# Mutational analysis of a nanobody against a PepSY domain-containing protein

The nanobody covers a surface of a PepSY domain-containing protein from the Bacillus cereus group where helices, strands and a loop meet. Leucine, valine and aromatic side chains form a hydrophobic patch there, accompanied by lysines and acidic residues. All structures and outcomes are computed predictions, untested by experiment.

Target sequence: MELSKKQLLSRLNKKVNKLFSKKEQEVIQWTDDKEDKVSYSWNFQFEGLNHFLAINKRTGSITHGSYGASK

Starting nanobody: EVQLVESGGGLVQPGRSLTLSCAASGFTVSNRAMGWYRQAPGKQRELVAAIMTSLTDYADSVKGRFTISRDNAKNSIYLQMNSLRPEDTALYYCARLNGIFDEEADVWGQGTQVTVSS

A model of the two together, with the target as the first chain:
């Protein structure tokens, strides 16, 4: 059974607020996103790095990482 | 200067459809969570629909009838309202949301009136 969108958004909001201040969130540059059967995921750029954020729709588990210099 | 300008409101009969538009300036809509709120007379302003990149969230009262969308080329968001009911009568506001997944607004438009009546 999947978590509701409300539950997923609540978890995402908590995680993002832990990773980034509201001021920092204003300057994040989203590059793309997708939904598949298992997860929602996003790519974005912040402070010269590429970032990946994903949430599992069933468990609510969140993965975040950063890599490589952004353009 | 950040601005949101709504349009497309009007008087419509129950069961009909209406499309609201919101043109943004001073920022890129693809980089921000955006939403539509509404306020009926004597009621609190309520979230109707939100779009965070491609993730969407809707008030229960409009699920299946309303669709939020984004057109990045026009730097705009839209609200397609189908099967309108008298209880959808309200002043509809476009809003920029405060965070990536936060449903609190930090910028508001002036609002566009939607009236559903026979």
């Amino acid at each position: 059974m999947e978590l509701s969108k409300k539950q997923l958004l609540s978890r995402l909001n908590k995680k993002v607020n832990k990773l980034f201040s509201k001021k920092e969130q204003e300057v994040i540059q989203w590059t793309d996103d997708k939904e598949d059967k298992v997860s929602y995921s996003w790519n974005f750029q912040f402070e010269g790095l590429n970032h990946f954020l994903a949430i599992n729709k069933r468990t609510g588990s969140i993965t975040h990482g950063s890599y490589g210099a952004s353009k | 200067e950040v601005q949101l300008v709504e349009s497309g409101g009007g008087l419509v009969q129950p069961g009909r459809s209406l499309t609201l538009s919101c043109a943004a300036s001073g920022f890129t809509v693809s980089n921000r969570a955006m939403g539509w709120y509404r306020q009926a007379p004597g009621k609190q302003r309520e979230l109707v629909a939100a779009i965070m990149t491609s993730l969407t969230d809707y008030a229960d009262s409009v699920k299946g009838r309303f669709t939020i969308s984004r057109d990045n080329a026009k730097n705009s968001i839209y609200l397609q309202m189908n099967s309108l009911r008298p209880e959808d009568t309200a002043l509809y506001y476009c809003a920029r949301l405060n965070g990536i997944f936060d449903e609190e607004a930090d910028v508001w438009g002036q609002g566009t009136q939607v009236t559903v009546s026979s």

Numbering is sequential along each chain and follows no antibody scheme. Initially, the nanobody's CDR1 lies near target W30, CDR2 spans target K5, L9, D33 and W42, and CDR3 reaches target L12, V16 and Q25. Each variant is made from and compared with the reference, the best design so far.

1. N98Q/F101A alters CDR3, where N98 grazes target K22 and F101 lies against target L9, L12, N13, V16, W42 and L53. The variant is predicted to lose much of its affinity. No reliable pose emerges, plausibly because alanine cannot fill the ring's space, although the two mutations are not separated.

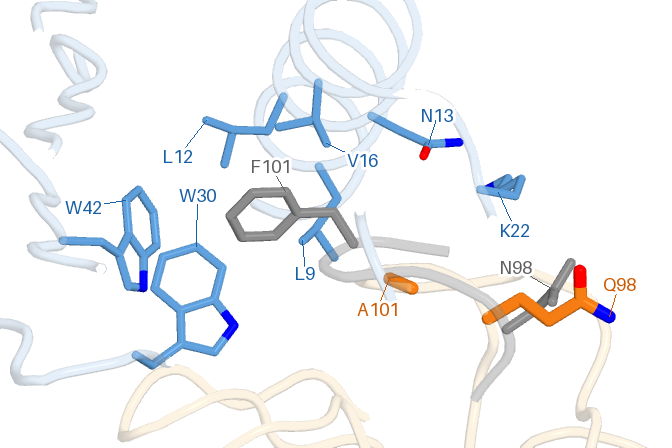
N98Q/F101A is overlaid on the earlier pose, with old side chains gray, new ones orange and target residues, including L12, K22 and W42, blue. Only one of the repeated predictions is pictured each time, with dashes for its possible hydrogen bonds; the description keeps to bonds found in a majority of the models.

2. D57L replaces a CDR2 aspartate that rests on target L9. The binder's modelled hold loosens. Its placement becomes uncertain, and the loss of a negative charge near the target's lysines may be responsible.

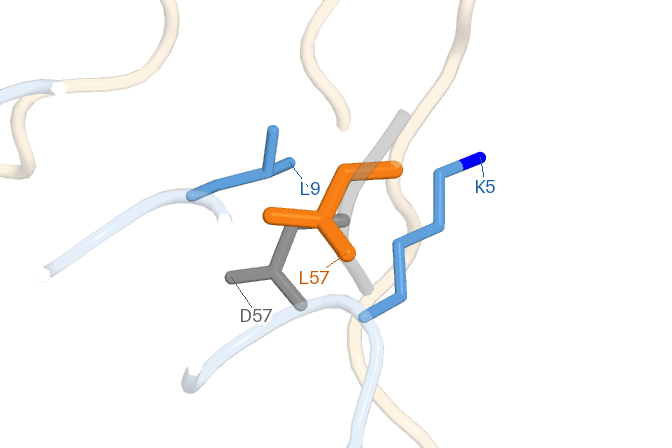
D57L is shown with target K5 and L9.

3. S30Y/F101Y enlarges a CDR1 serine that skims target W30 and adds a hydroxyl to the ring on the hydrophobic patch. Predicted binding gets worse. No dependable pose results; either tyrosine could be too bulky for its site.

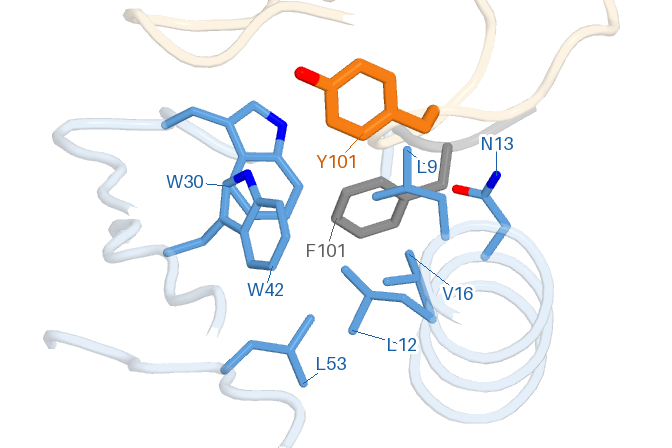
F101Y is shown with target L9, L12, V16 and W42.

4. L55M/F101I changes F101 together with the CDR2 leucine that contacts target K5, L9, Y40 and W42. The pair seems to hurt predicted binding severely. The binder cannot be placed with confidence, which suggests that hydrophobicity without the matching shape is insufficient.

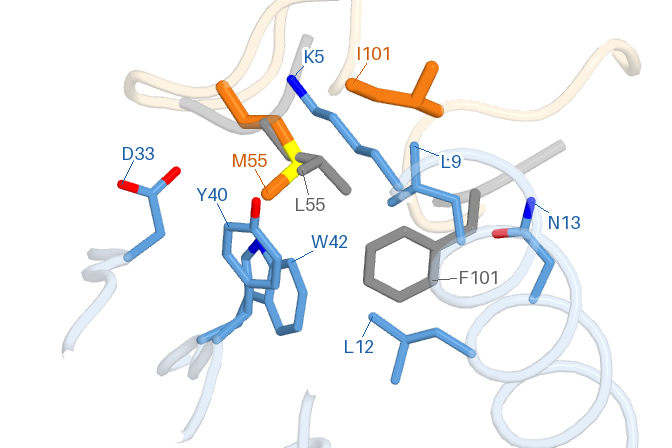
L55M/F101I is shown with target K5, L9, Y40 and W42.

5. L55E/I100F puts a charge at that leucine's site and enlarges CDR3 I100, which touches target V16, Q25 and W30. The variant is expected to lose affinity heavily. Its pose is unresolved, and a buried carboxylate or an oversized ring could each be the cause.

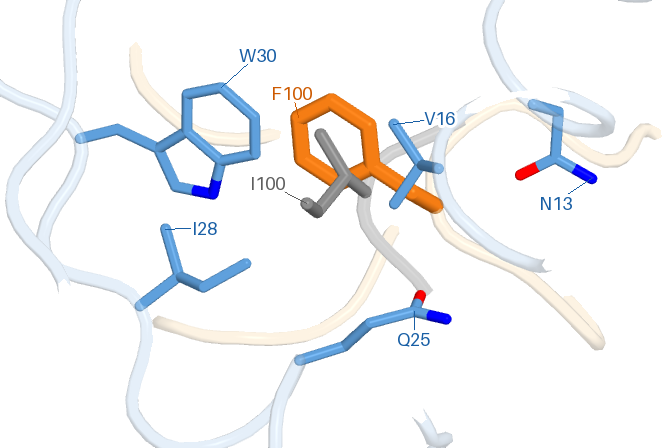
I100F is shown with target V16, Q25 and W30.

6. L55A/F101N shortens one nonpolar residue facing target L9 and W42 and makes the other polar. The computed hold loosens greatly. No clear binding mode remains, probably because so much hydrophobic surface is removed.

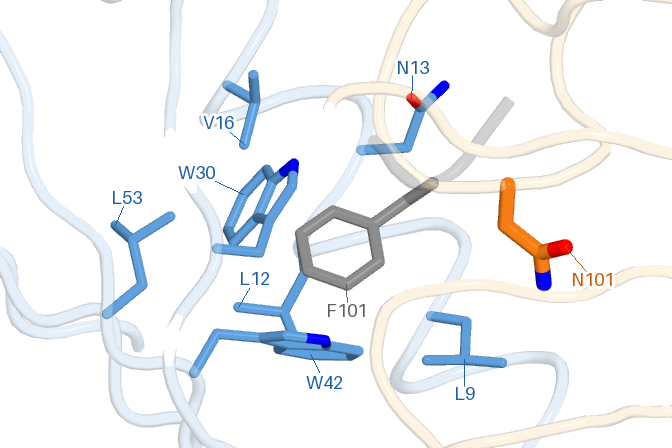
F101N is shown with target L12, V16, W42 and L53.

7. N31S shortens a CDR1 residue in light contact with target I28, Q29 and W30. Modelled binding gets worse. The pose becomes uncertain, which such marginal contacts do not explain.

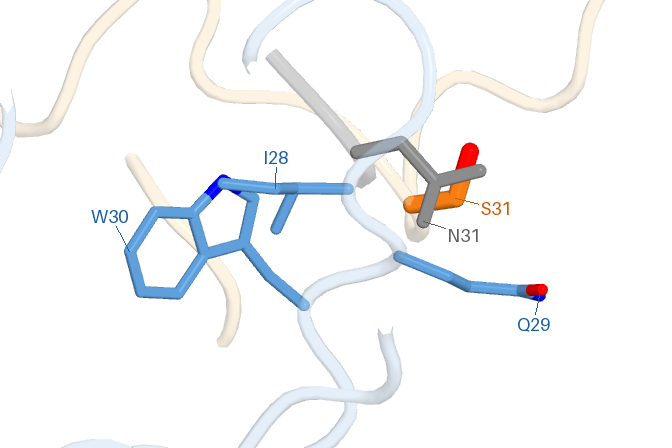
N31S is shown with target I28, Q29 and W30.

8. L55V/N98D trims the leucine beside target Y40 and W42 and places an acid near target K22. The combination appears to hurt predicted binding. Without a trustworthy pose, valine's shorter reach is only one possible reason.

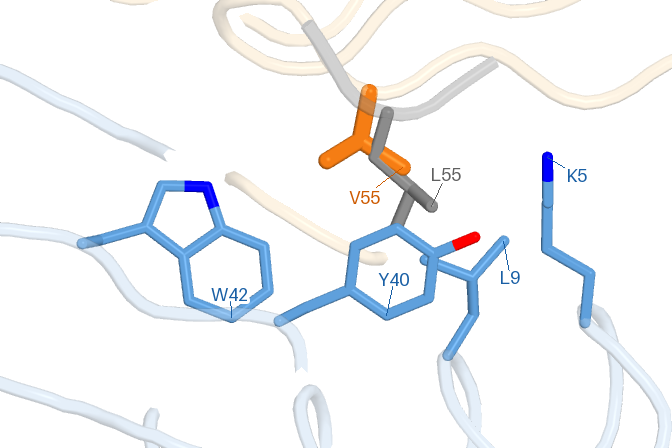
L55V is shown with target K5, L9, Y40 and W42.

9. T56D changes a CDR2 residue whose backbone hydrogen-bonds to target K5. The variant is predicted to lose affinity. It has no well-defined pose, so a nearby lysine evidently does not guarantee that an acid will suit.

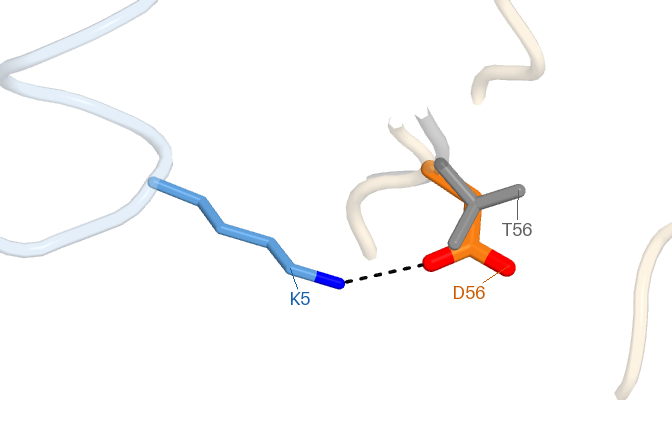
T56D is shown with target K5.

10. R32K exchanges a CDR1 arginine that only brushes target E26. The modelled hold tightens greatly, and this variant becomes the reference. K32 hydrogen-bonds to the backbone of target E26 and I28, and the pose shifts. Binder N31 now meets target Q29 and bonds backbone to backbone with target W30, while binder M52 moves from target L9 to W30 and binder T53 leaves target W42. Lysine's compact ammonium group probably fits the backbone carbonyls better than arginine's broad guanidinium.

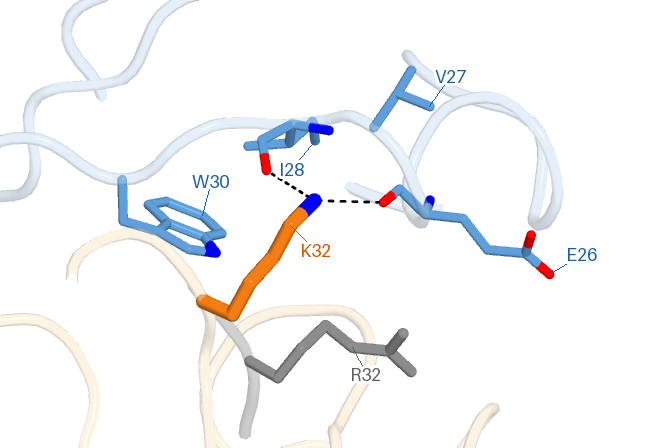
R32K is shown with target E26, V27, I28 and W30.

11. N31S/I100L alters N31 and the isoleucine that now contacts target L12, V16, W30 and W42, with a backbone bond to target N13. Predicted binding gets much worse. S31 keeps the asparagine's contacts, but the pose shifts and L100 lies against target V16, Q25, I28 and W30, bonding to Q25 instead. Its withdrawal from target L12 and W42 may contribute to the loss.

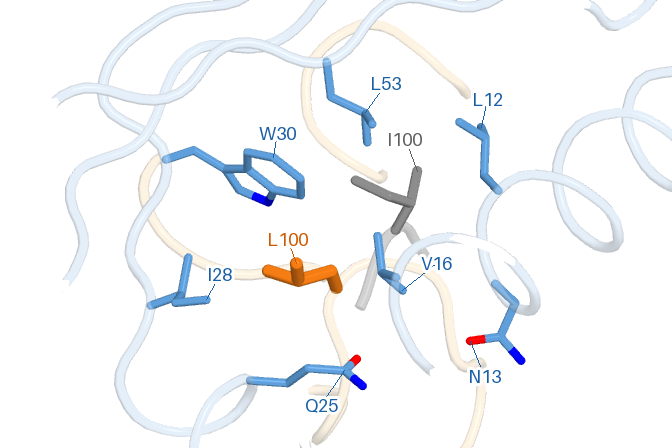
I100L is shown with target L12, V16, Q25 and W30.

12. N31S alone changes the residue against target Q29 and W30. It seems to hurt predicted binding, though less than the preceding pair, implicating I100L in that larger loss. The local contacts persist, binder S54 gains a bond to the target D33 backbone, and binder E104 leaves target K22. These changes offer no clear explanation.

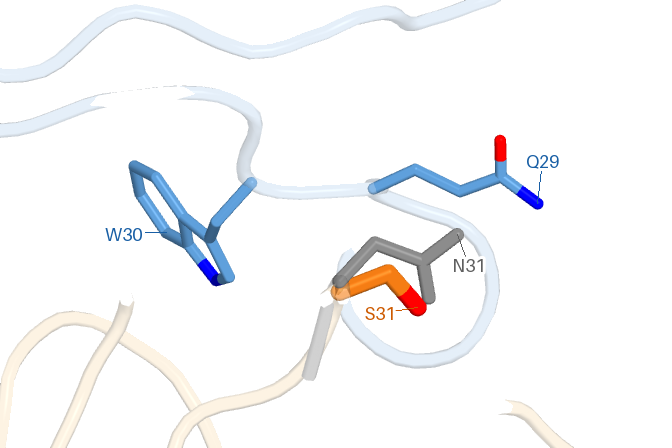
N31S is shown with target Q29 and W30.

13. N31S/N98R adds a mutation at N98, which lightly touches target K22, Q25 and E26. The variant is expected to lose affinity. R98 contacts target K22 and forms a salt bridge with target E26, but binder D102 and E104 lose their interactions with K22. One ion pair may simply replace another, leaving the cost of N31S unmet.

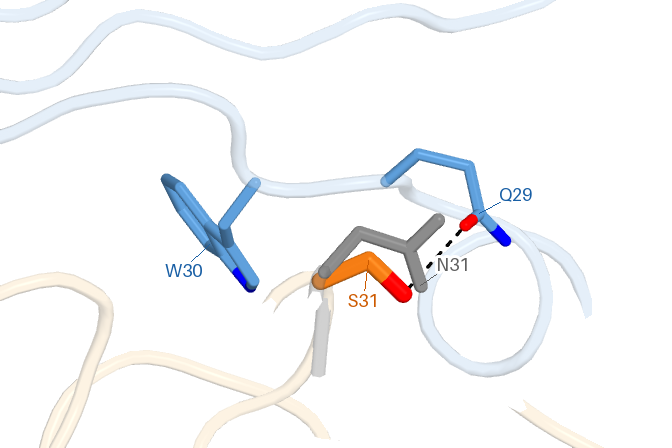
The N31S mutation of this pair is shown with target Q29 and W30.

14. D57Q/G99A neutralizes the aspartate now paired with target K5 and adds a methyl to a CDR3 glycine whose backbone bonds to target Q25. The computed hold loosens sharply. Q57 rests on target L9 without a salt bridge, and A99 makes only glancing contacts without the hydrogen bond. Either loss could account for the result.

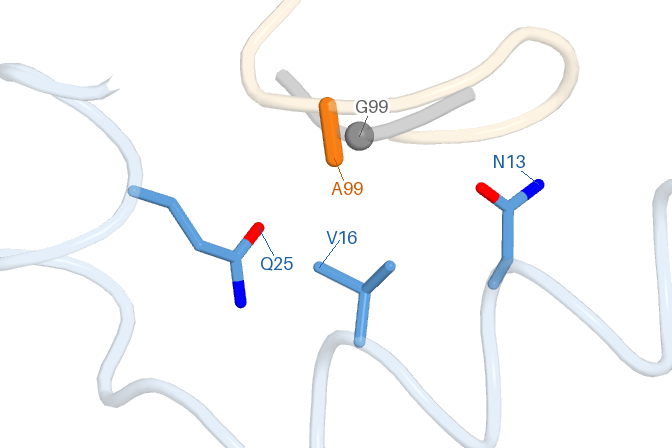
G99A is shown with target N13, V16 and Q25.

15. N31S/T53G combines the serine with removal of a CDR2 side chain, at a residue that hydrogen-bonds to target D32 and D33. Predicted binding gets better, and both mutations enter the reference. G53 makes little contact, but in the shifted pose binder M52 reaches target L9 and bonds through its backbone to target W42. Binder S54 meets target E35, while binder L55 releases target D33. Since N31S alone is unfavorable, the gain likely comes from glycine allowing CDR2 to resettle.

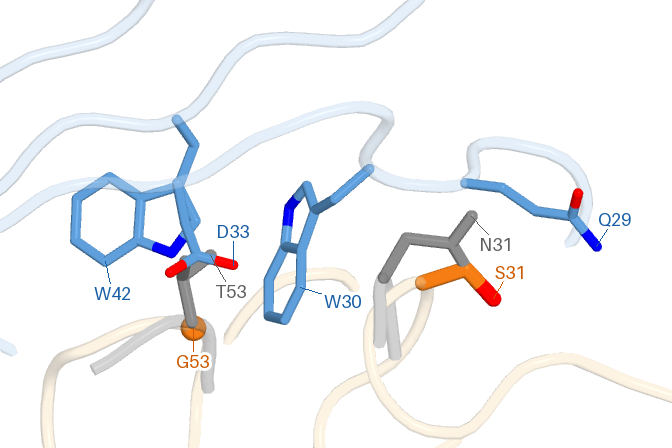
N31S/T53G is shown with target Q29, W30, D33 and W42, with the old binder overlaid on the new pose.

16. S54I/F101L replaces a CDR2 serine that bonds to target D33 and touches target E35 and Y40, along with the ring on the hydrophobic patch. The pair appears to hurt modelled binding greatly. No credible pose is found, and the loss of the hydroxyl, the ring or both may be responsible.

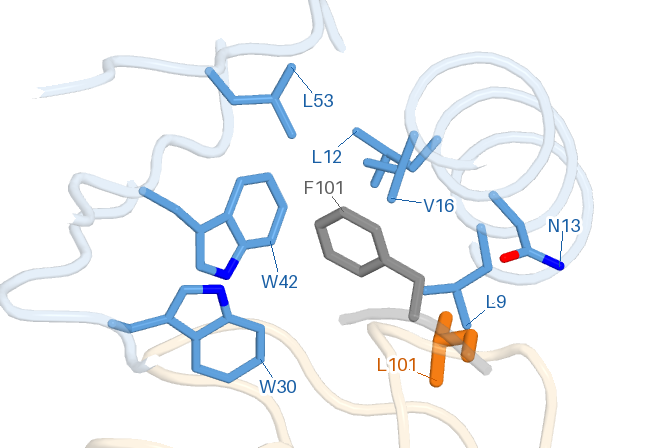
F101L is overlaid on the earlier pose beside target L12, V16, W30 and W42.

17. N98R/I100L changes an asparagine that skims target Q25 and E26 and an isoleucine against target V16, Q25, I28 and W30. The variant is predicted to gain affinity and becomes the reference. R98 forms a salt bridge with target E26, and L100 preserves the isoleucine's contacts. Neither mutation is isolated, but both appeared in unfavorable variants earlier, so context probably matters: here binder D102 stays paired with target K22, and position 100 already occupies the site that leucine adopts.

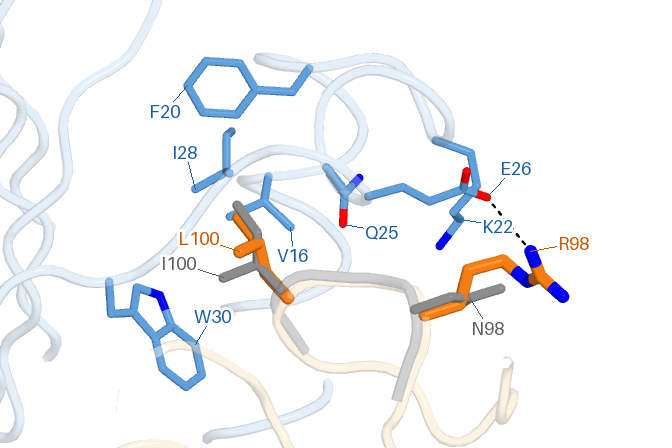
N98R/I100L is shown with target V16, K22, Q25, E26 and W30.

18. G53T restores threonine where glycine only grazes target W30, D33 and W42. The predicted hold loosens greatly. T53 regains target D32 and D33, but binder M52 loses target L9 and its bond to target W42, and binder S54 leaves target E35. Although hydrogen bonds form elsewhere, the reversal supports the idea that glycine permits a better CDR2 arrangement.

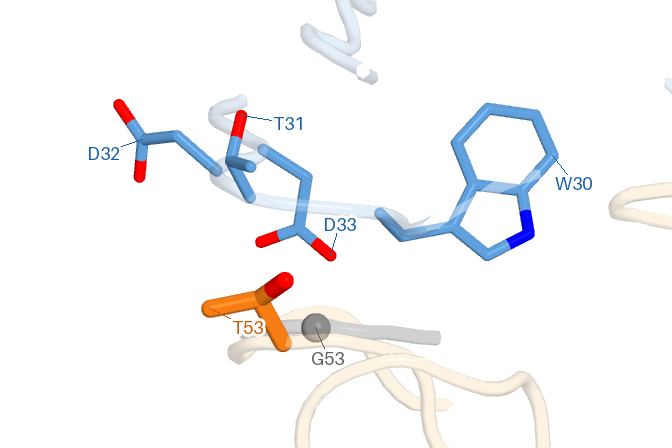
G53T is shown with target W30, T31, D32 and D33, with the old binder overlaid on the new pose.

19. F101Y adds a hydroxyl to the ring contacting target L9, L12, N13, V16, W30, W42 and L53. Computed binding gets much worse. Y101 retains only target L9 and N13, and binder S54 loses its bonds to target D33. The nonpolar site probably cannot accommodate the hydroxyl.

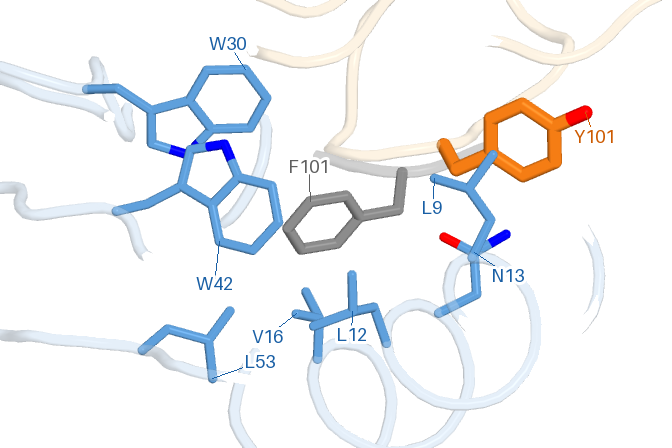
F101Y is shown with target L9, N13, W30 and W42.

The best design is variant 17, which carries N31S/R32K/T53G/N98R/I100L. Its interface is modelled with confidence, and its predicted binding is far better than that of the starting nanobody.

Final nanobody: EVQLVESGGGLVQPGRSLTLSCAASGFTVSSKAMGWYRQAPGKQRELVAAIMGSLTDYADSVKGRFTISRDNAKNSIYLQMNSLRPEDTALYYCARLRGLFDEEADVWGQGTQVTVSS

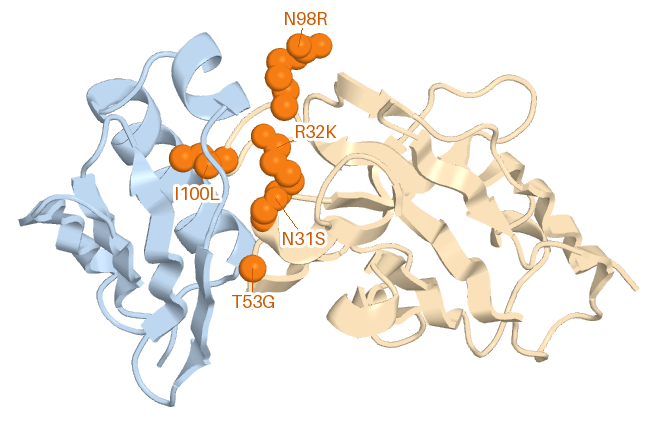
The final complex is shown with the target pale blue, the binder pale orange and the side chains that differ from the start as orange spheres.

The predictions favor a closely fitted hydrophobic center. Phenylalanine at binder position 101 covers the patch around target L12, V16 and W42, leucine at 55 lies against target L9 and Y40, and an aliphatic residue at 100 meets target I28 and W30, with leucine's suitability depending on the pose. The clearest individual gains come from lysine at binder position 32, which bonds to the target backbone, and glycine at 53, which appears to let its neighbors fit. Around these, binder S54 bonds to target D33, and binder D57, framework R70, R98 and D102 pair with target K6, D33, E26 and K22, respectively.

The predictions disfavor tyrosine at binder position 101, a return to threonine at 53, aspartate at 56 and removal of the charge at 57. Every variant replacing binder F101 or L55 fares worse, although nearly all carry a second mutation. S31 is present in the final design but unfavorable alone, so its retention is no evidence that this target prefers it.